The target is a rhodanese-related sulfurtransferase from Bacteroidota, possibly a single domain of it.

Target sequence: MMKIFDFFNVKKSYENVSADTFKKLFNEHPKAVILDVRTNEEFKQGAIKGAINLDLIGGTFKQEIVKMDKAKTYFVYCRSGNRSGQACKMMGDLDFKNLYNLSGGIMSSTF

Starting nanobody, numbered sequentially along the chain: QVQLQESGGGLVQAGGSLRLSCAASGNTSRIRLMGWYRQAPGKEREFVAAIWKDGDTSYADSVKGRFTISRDNAKNTVYLQMNSLKPEDTAVYYCASNPRQYWGQGTQVTVSS

Predicted complex (target, then binder):
Amino acid sequence: MMKIFDFFNVKKSYENVSADTFKKLFNEHPKAVILDVRTNEEFKQGAIKGAINLDLIGGTFKQEIVKMDKAKTYFVYCRSGNRSGQACKMMGDLDFKNLYNLSGGIMSSTF
Amino acid sequence: QVQLQESGGGLVQAGGSLRLSCAASGNTSRIRLMGWYRQAPGKEREFVAAIWKDGDTSYADSVKGRFTISRDNAKNTVYLQMNSLKPEDTAVYYCASNPRQYWGQGTQVTVSS
Repeated sequence: MMKIFDFFNVKKSYENVSADTFKKLFNEHPKAVILDVRTNEEFKQGAIKGAINLDLIGGTFKQEIVKMDKAKTYFVYCRSGNRSGQACKMMGDLDFKNLYNLSGGIMSSTF
Repeated sequence: QVQLQESGGGLVQAGGSLRLSCAASGNTSRIRLMGWYRQAPGKEREFVAAIWKDGDTSYADSVKGRFTISRDNAKNTVYLQMNSLKPEDTAVYYCASNPRQYWGQGTQVTVSS
């Protein structure tokens, strides 16, 4: 039986981080990968410099993520943080080791 | 724990076909993804194909159009149909399941020219 306290302390394979923390951590990890899980149209209209676009909903994400190096550090974002949170859960299921989700998405700050 | 048992490997002529099977047993309800990796002599293990719990599939570029992954949910078994085999497909093929990445012991596939 899951107690109310245990429910809110569900272990996650990724960390939700603020825009300021996201920027700081990315600067500390020069070989890390930025994943933009928005649609390709959203990506073309403006993206974090150096990001790789893997559309979560369009199926590109699932096809490519199984091929990627799971030991690298990944910074994952979308517009608001919701799609990227789901992407991080899926990557955690694939045993990716170091995952950060941009809380509030690209909307949360200037990048 | 999850145990994975591969079968179906062997020797085949170039252009031929083989079908690999991987049966999962143990705590299979937590499996989200099952798939195949391969390792040729002197090379690193590389991704081949995977099938997600919802039925979506993923393939390495080198096998697209030649290999098909499928599953039988009732048997907790995945299959890899390998058509148009090339000598370059020669490797030990490993079944894997995620999360916690359990592995089978591998099955040898040898494609002669």

Binding has not been measured, and every structure and outcome here is a computed prediction.

Problem: Label the N98F mutant, in the binder's CDR3, as a gain, a loss or neutral for predicted binding.

Solution: Neutral. Asn98 rests against the target's Leu94 and hydrogen-bonds to its Asp95. Phenylalanine keeps the Leu94 contact but cannot make the hydrogen bond. Elsewhere, the binder's Leu33 reaches target Val66, its Trp52 leaves target Met90, and its Tyr59 loses a backbone hydrogen bond to target Lys67. These changes may cancel out. The starting design remains the current lead.

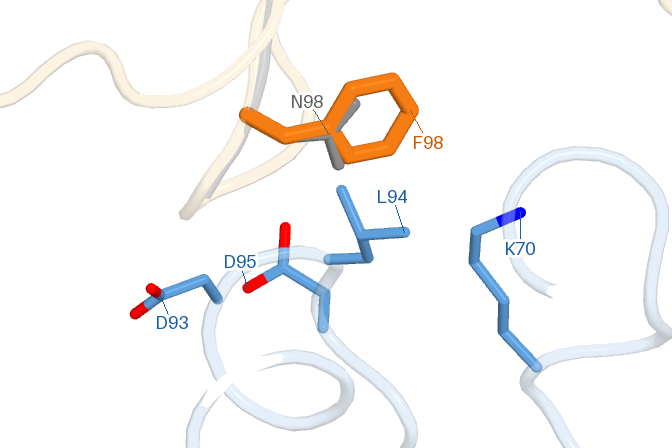
N98F near target Leu94 and Asp95, with the old side chain gray, the new one orange and target residues blue. In every panel, a dashed line is a polar contact in that particular model; the text counts only contacts that most of the models share.

Problem: What does R100K, also in CDR3, do to the binder's predicted affinity?

Solution: It lowers it. Arg100 hydrogen-bonds through its backbone to the target's Asp95, whereas the lysine mutant cannot be placed reliably on the target. Lysine has the same backbone and charge, so the contacts do not explain the loss.

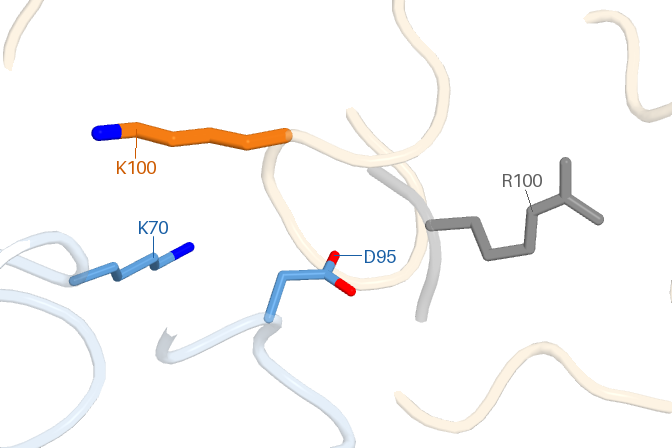
R100K overlaid on the earlier pose, with target Lys70 and Asp95.

Problem: Is N98I predicted to make this binder stickier?

Solution: No, much less sticky. No dependable binding position emerges to replace the one in which Asn98 meets the target's Leu94 and Asp95. Phenylalanine gave up the Asp95 hydrogen bond at no net cost, so shape is the likelier problem: isoleucine branches at the beta carbon, right beside the backbone.

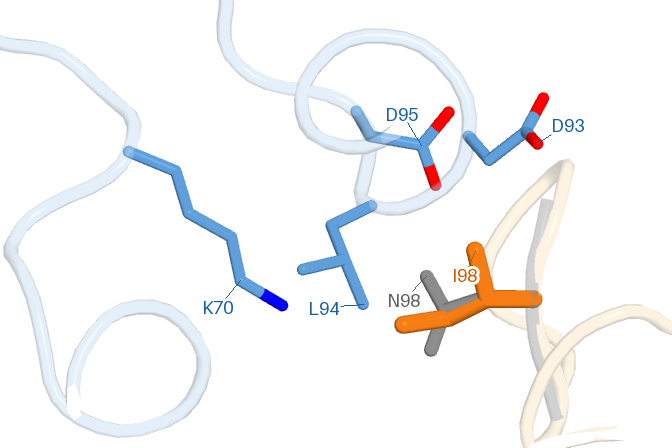
N98I overlaid on the earlier pose, with target Asp93, Leu94 and Asp95.

Problem: Evaluate the effect of the CDR3 substitution P99K on predicted affinity.

Solution: Affinity decreases. Pro99 lies against the target's Asp93, at the end of a helix. Lysine might seem a natural partner for that acid, but the modelled complex becomes uncertain. Proline restricts the backbone, and removing it may loosen the loop.

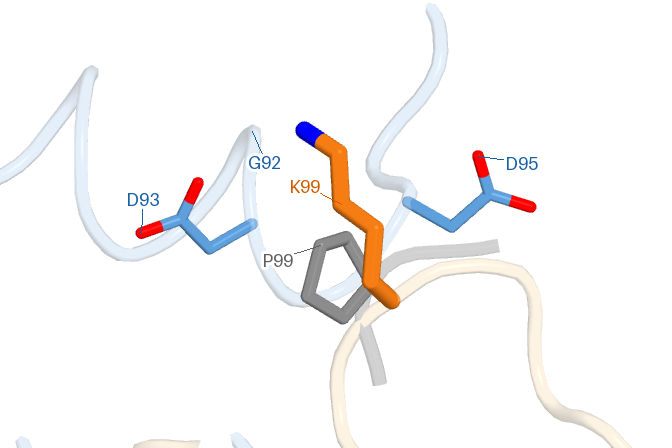
P99K with target Gly92, Asp93 and Asp95.

Problem: Classify R32G, in CDR1, as a predicted gain, loss or neutral change.

Solution: A large loss. Arg32 also leans on the target's Asp93, and with glycine there is no convincing arrangement of the two proteins. The substitution removes both reach and positive charge next to an acidic residue, and either could matter.

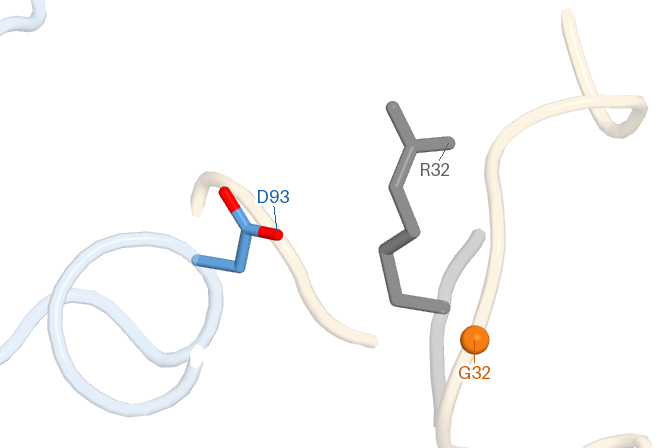
R32G with target Asp93.

Problem: How does R32K change the predicted affinity?

Solution: It raises it. Lysine keeps arginine's contact with the target's Asp93 and adds a salt bridge to it. Together with the glycine result, this suggests that the site suits a long, positive side chain, with lysine placing its charge better. The R32K mutant becomes the current lead.

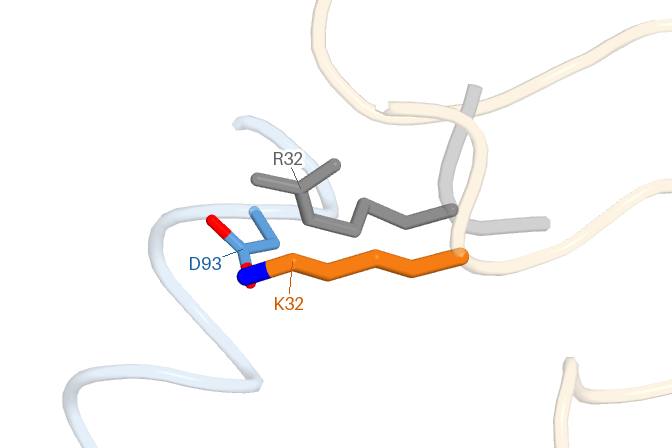
R32K with target Asp93.

Problem: Is the current lead expected to be stickier with S58R in CDR2?

Solution: No, far less sticky. Ser58 sits against a target helix, hydrogen-bonding to the backbone of Lys62 and touching Gln63. The arginine mutant has no trustworthy placement. A serine this close to the target's backbone probably leaves little room for a long side chain.

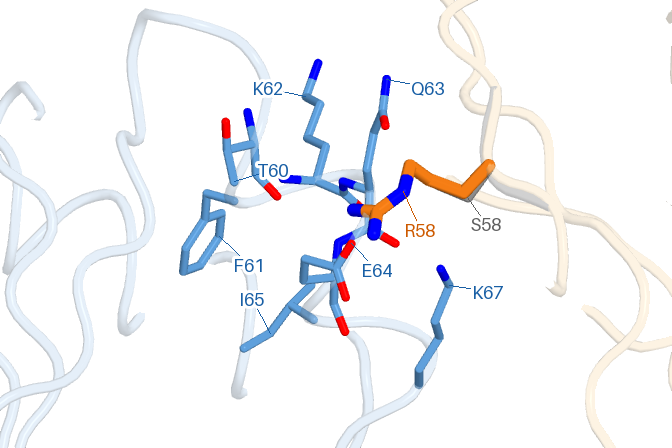
S58R overlaid on the earlier pose, with target Lys62, Gln63 and Lys67.

Problem: Assess the effect of P99V on computed affinity.

Solution: Affinity falls. Where proline touches the target's Asp93, valine touches its Lys70 instead. The binder's Leu33 picks up target Val66, and its Ser58 moves its hydrogen bond from the backbone of target Lys62 to that of Gln63. Valine is close to proline in size, so the ring's constraint may be what is missing.

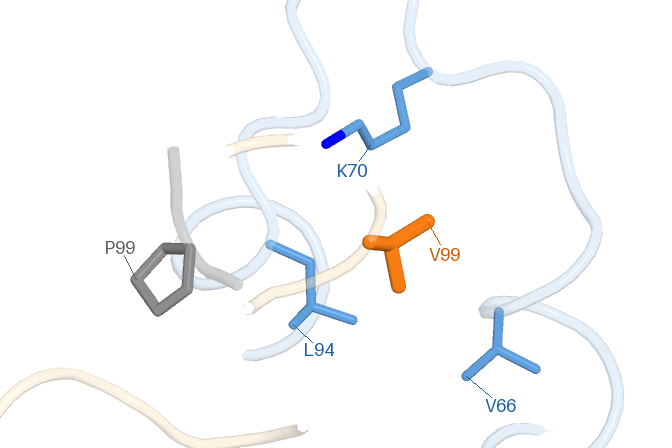
P99V in the mutant's pose, with target Val66, Lys70 and Leu94.

Problem: Is the N98V mutant a gain, a loss or neutral for predicted binding?

Solution: A loss. In the current lead, Asn98 contacts only the target's Leu94, and valine does the same. However, the binder's Pro99 leaves target Asp93 and its Tyr59 loses the bond to target Lys67, while Leu33 and Ser58 shift as they do with P99V. Valine is beta-branched like isoleucine, which supports the idea that such branching unsettles CDR3 here.

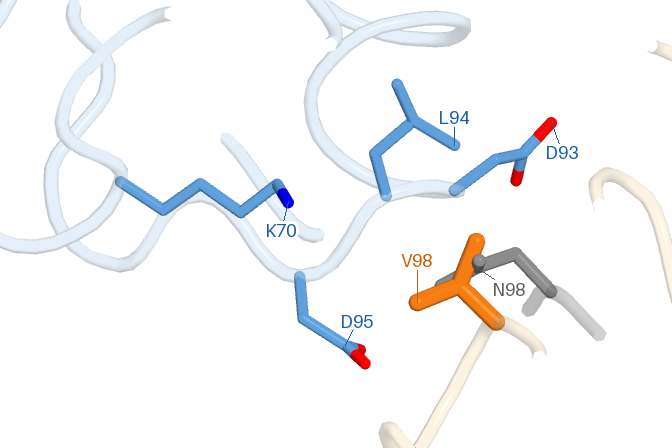
N98V with target Asp93, Leu94 and Asp95.

Problem: What is R100S predicted to do to affinity?

Solution: Lower it. In the current lead, Arg100 only grazes the target's Asp93 and Asp95. Serine makes a backbone hydrogen bond to Asp95, and the binder's Leu33 gains target Val66, but its Tyr59 loses the bond to target Lys67. This exchange does not clearly account for the decline.

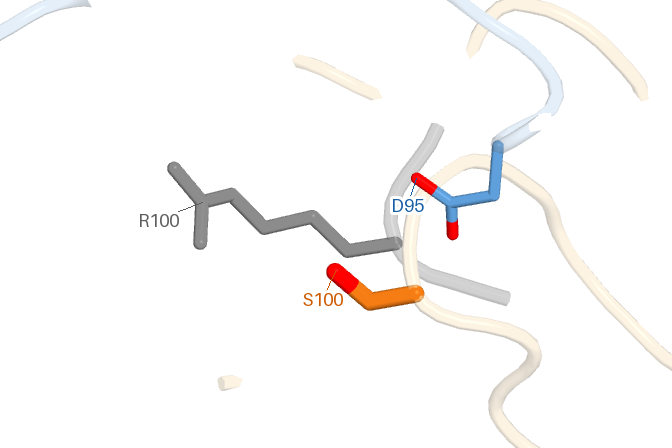
R100S with target Asp95.

Problem: Does S58F make the binder stickier in the prediction?

Solution: No, much less sticky. Serine's close fit against the target's Lys62 and Gln63 gives way to a poorly defined complex. Phenylalanine is uncharged, so bulk is the likely fault it shares with arginine.

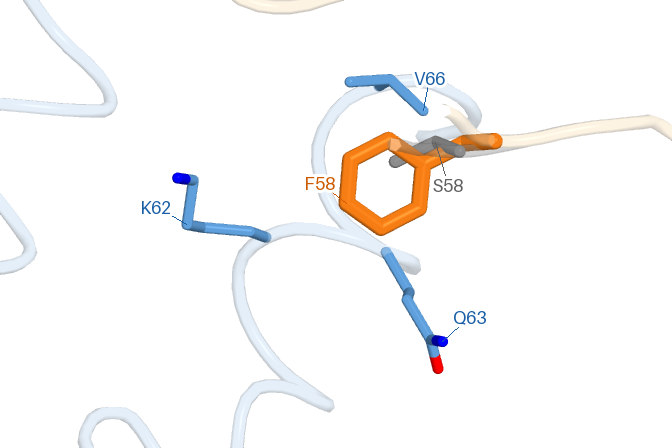
S58F with target Lys62, Gln63 and Val66.

Problem: Evaluate how L33V, in CDR1, affects predicted affinity.

Solution: There is no discernible effect. Leu33 touches the target's Leu94, and valine touches both Leu94 and Val66, so either side chain suits this hydrophobic patch. The neighbouring binder residue Lys32 loses its salt bridge to target Asp93, perhaps offsetting the added contact. The current lead keeps leucine.

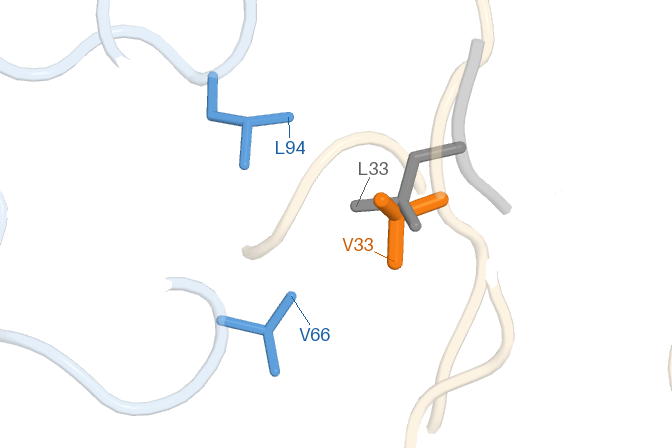
L33V with target Val66 and Leu94.

Problem: Label the S58A mutant as a predicted gain, loss or neutral change.

Solution: Neutral. Alanine stays against the target's Gln63 but has no hydroxyl for the backbone of Lys62. That hydrogen bond appears dispensable, which suggests that smallness is serine's main asset. The current lead retains serine.

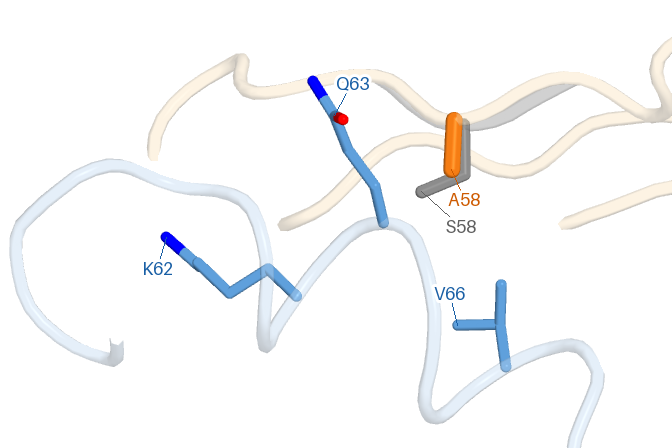
S58A with target Lys62, Gln63 and Val66.

Problem: What does S58E do to the modelled affinity?

Solution: It lowers it sharply. Glutamate could in principle pair with the target's Lys62, whose backbone serine bonds to, yet the mutant finds no well-supported position. Both charges now fare badly here, again pointing to size.

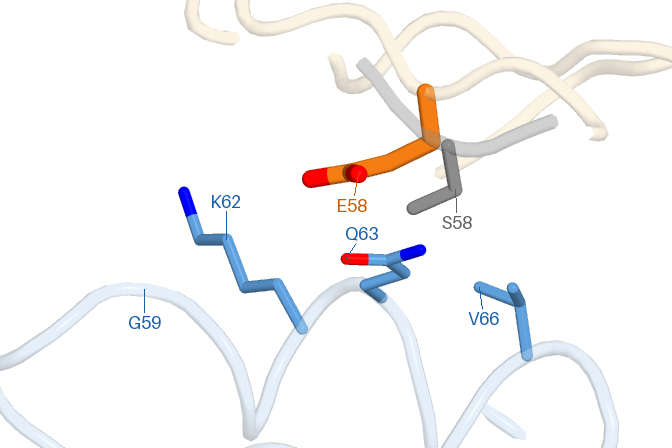
S58E with target Lys62, Gln63 and Val66.

Problem: Is Q101K, in CDR3, predicted to make the binder stickier?

Solution: No, less sticky. Gln101 brushes the target's Lys70 and Asp95 in the current lead, while lysine only skims Asp95 and forms no salt bridge. The binder's Leu33 and Ser58 shift as with P99V. Repulsion from target Lys70 is possible, but such faint contacts leave the cause open.

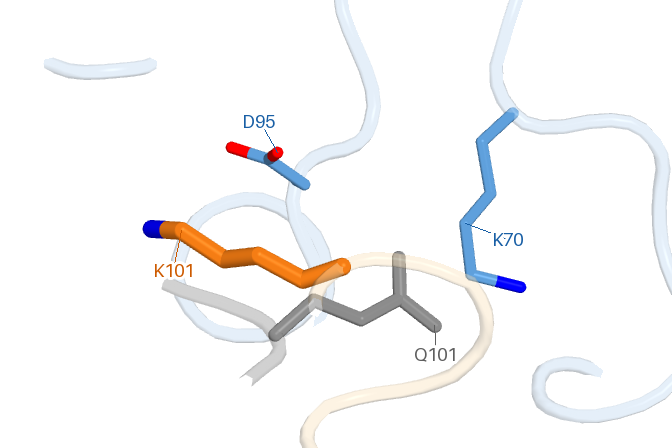
Q101K with target Lys70 and Asp95.

Problem: Judge the effect of the CDR2 substitution Y59L on predicted affinity.

Solution: Affinity holds steady. Tyr59 hydrogen-bonds to the target's Lys67 through its own backbone, and leucine does likewise. The aromatic ring seems to add little at the interface. The substitution is not carried forward.

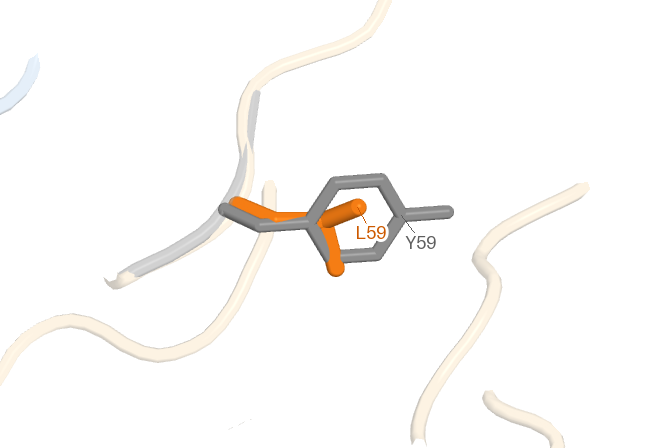
Y59L, with no target residue close enough to be drawn.

Problem: For predicted binding, is P99R a gain, a loss or neutral?

Solution: A large loss. Proline's contact with the target's Asp93 disappears, and arginine finds no lasting partner. The binder's Ser58 again switches from the backbone of target Lys62 to that of Gln63. As with lysine and valine, the loop may suffer from losing proline's rigidity.

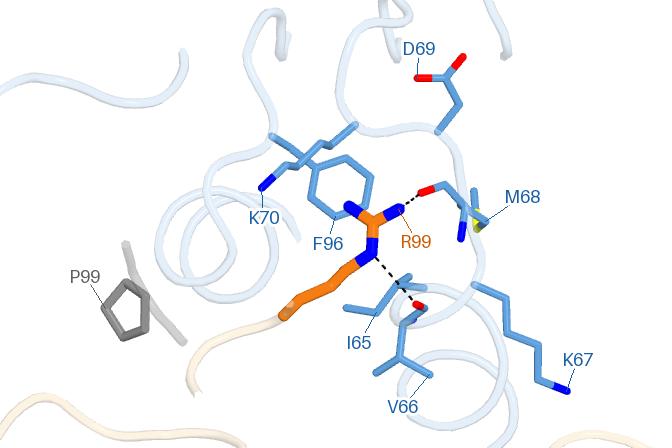
P99R in the mutant's pose, with target Val66, Lys67, Asp69 and Lys70.

Problem: What happens to the computed affinity with S58I?

Solution: It drops steeply. With isoleucine replacing the serine beside the target's Lys62 and Gln63, the binder has no reliable position. Every larger residue tried here is heavily penalized, whatever its chemistry, so crowding is the simplest explanation.

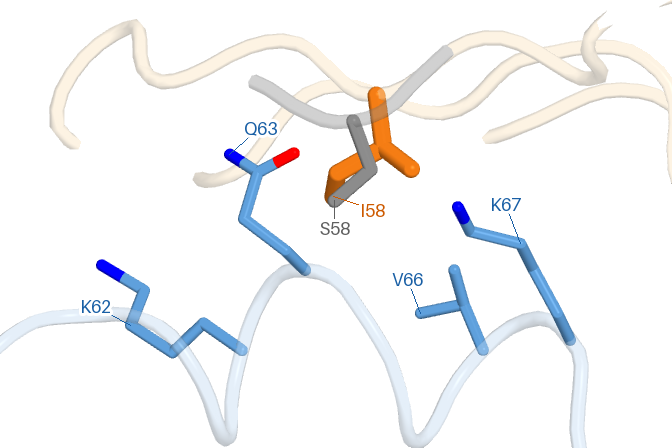
S58I with target Lys62, Gln63, Val66 and Lys67.

Problem: Is R100G expected to make the binder stickier?

Solution: Yes, stickier. Arginine's glancing contacts with the target's Asp93 and Asp95 give way to a backbone hydrogen bond from glycine to Asp95. The binder's Leu33 gains target Val66, its Trp52 gains a hydrogen bond to the backbone of target Lys62, and its Ser58 switches from that backbone to Gln63's. Serine at position 100 also bonds to Asp95 yet does worse, and the Leu33 and Ser58 shifts occur in poorer mutants too. Glycine may instead help by allowing a backbone shape that arginine, lysine and serine adopt less easily. This mutant becomes the current lead.

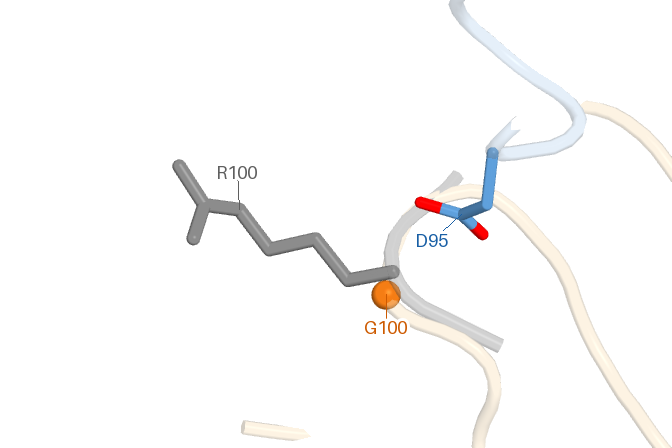
R100G with target Asp95.

The best design overall carries R32K and R100G. It is predicted to bind far better than the starting nanobody, although confidence in its modelled interface is only moderate.

Final sequence: QVQLQESGGGLVQAGGSLRLSCAASGNTSRIKLMGWYRQAPGKEREFVAAIWKDGDTSYADSVKGRFTISRDNAKNTVYLQMNSLKPEDTAVYYCASNPGQYWGQGTQVTVSS

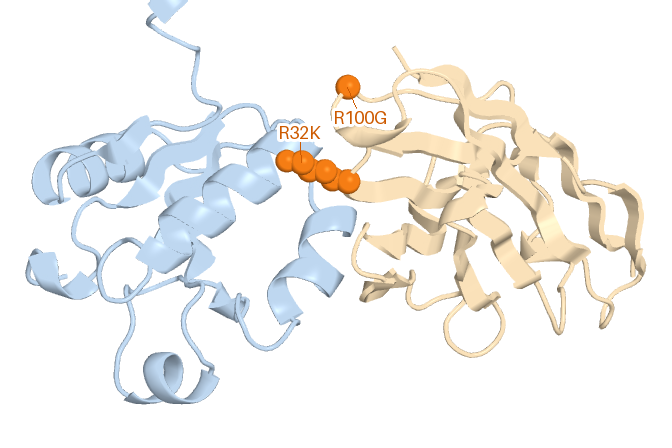
The final complex, with the target pale blue, the binder pale orange and the substituted positions as orange spheres.

On this target, the predictions favor a binder that covers the hydrophobic patch of Val66, Met90 and Leu94 and meets the charged residues around it. The binder's Trp52 spans that patch, helped by Leu33, Phe47 and Asn98, while its Asp54 and Asp56 form salt bridges with target Lys62. Trp52, Phe47 and the two aspartates were never substituted, so their importance is inferred from contacts alone.

Opposite target Asp93, the predictions favor a long, positive side chain at binder position 32, with lysine ahead of arginine. Position 58 needs a small residue, serine or alanine, to fit against the helix bearing target Lys62 and Gln63. There is more latitude at position 33, where valine serves as well as leucine, and at position 59, whose contact is through the backbone. In CDR3, the preferred arrangement is asparagine at 98 (phenylalanine is tolerated in the starting design), proline at 99, glycine at 100 and glutamine at 101, with the last two offering backbone hydrogen bonds to target Asp95.

The predictions disfavor removing the side chain at 32, adding bulk at 58, placing a beta-branched residue at 98 and replacing Pro99. They also disfavor putting lysine at positions 99 to 101, despite the target's acidic residues nearby.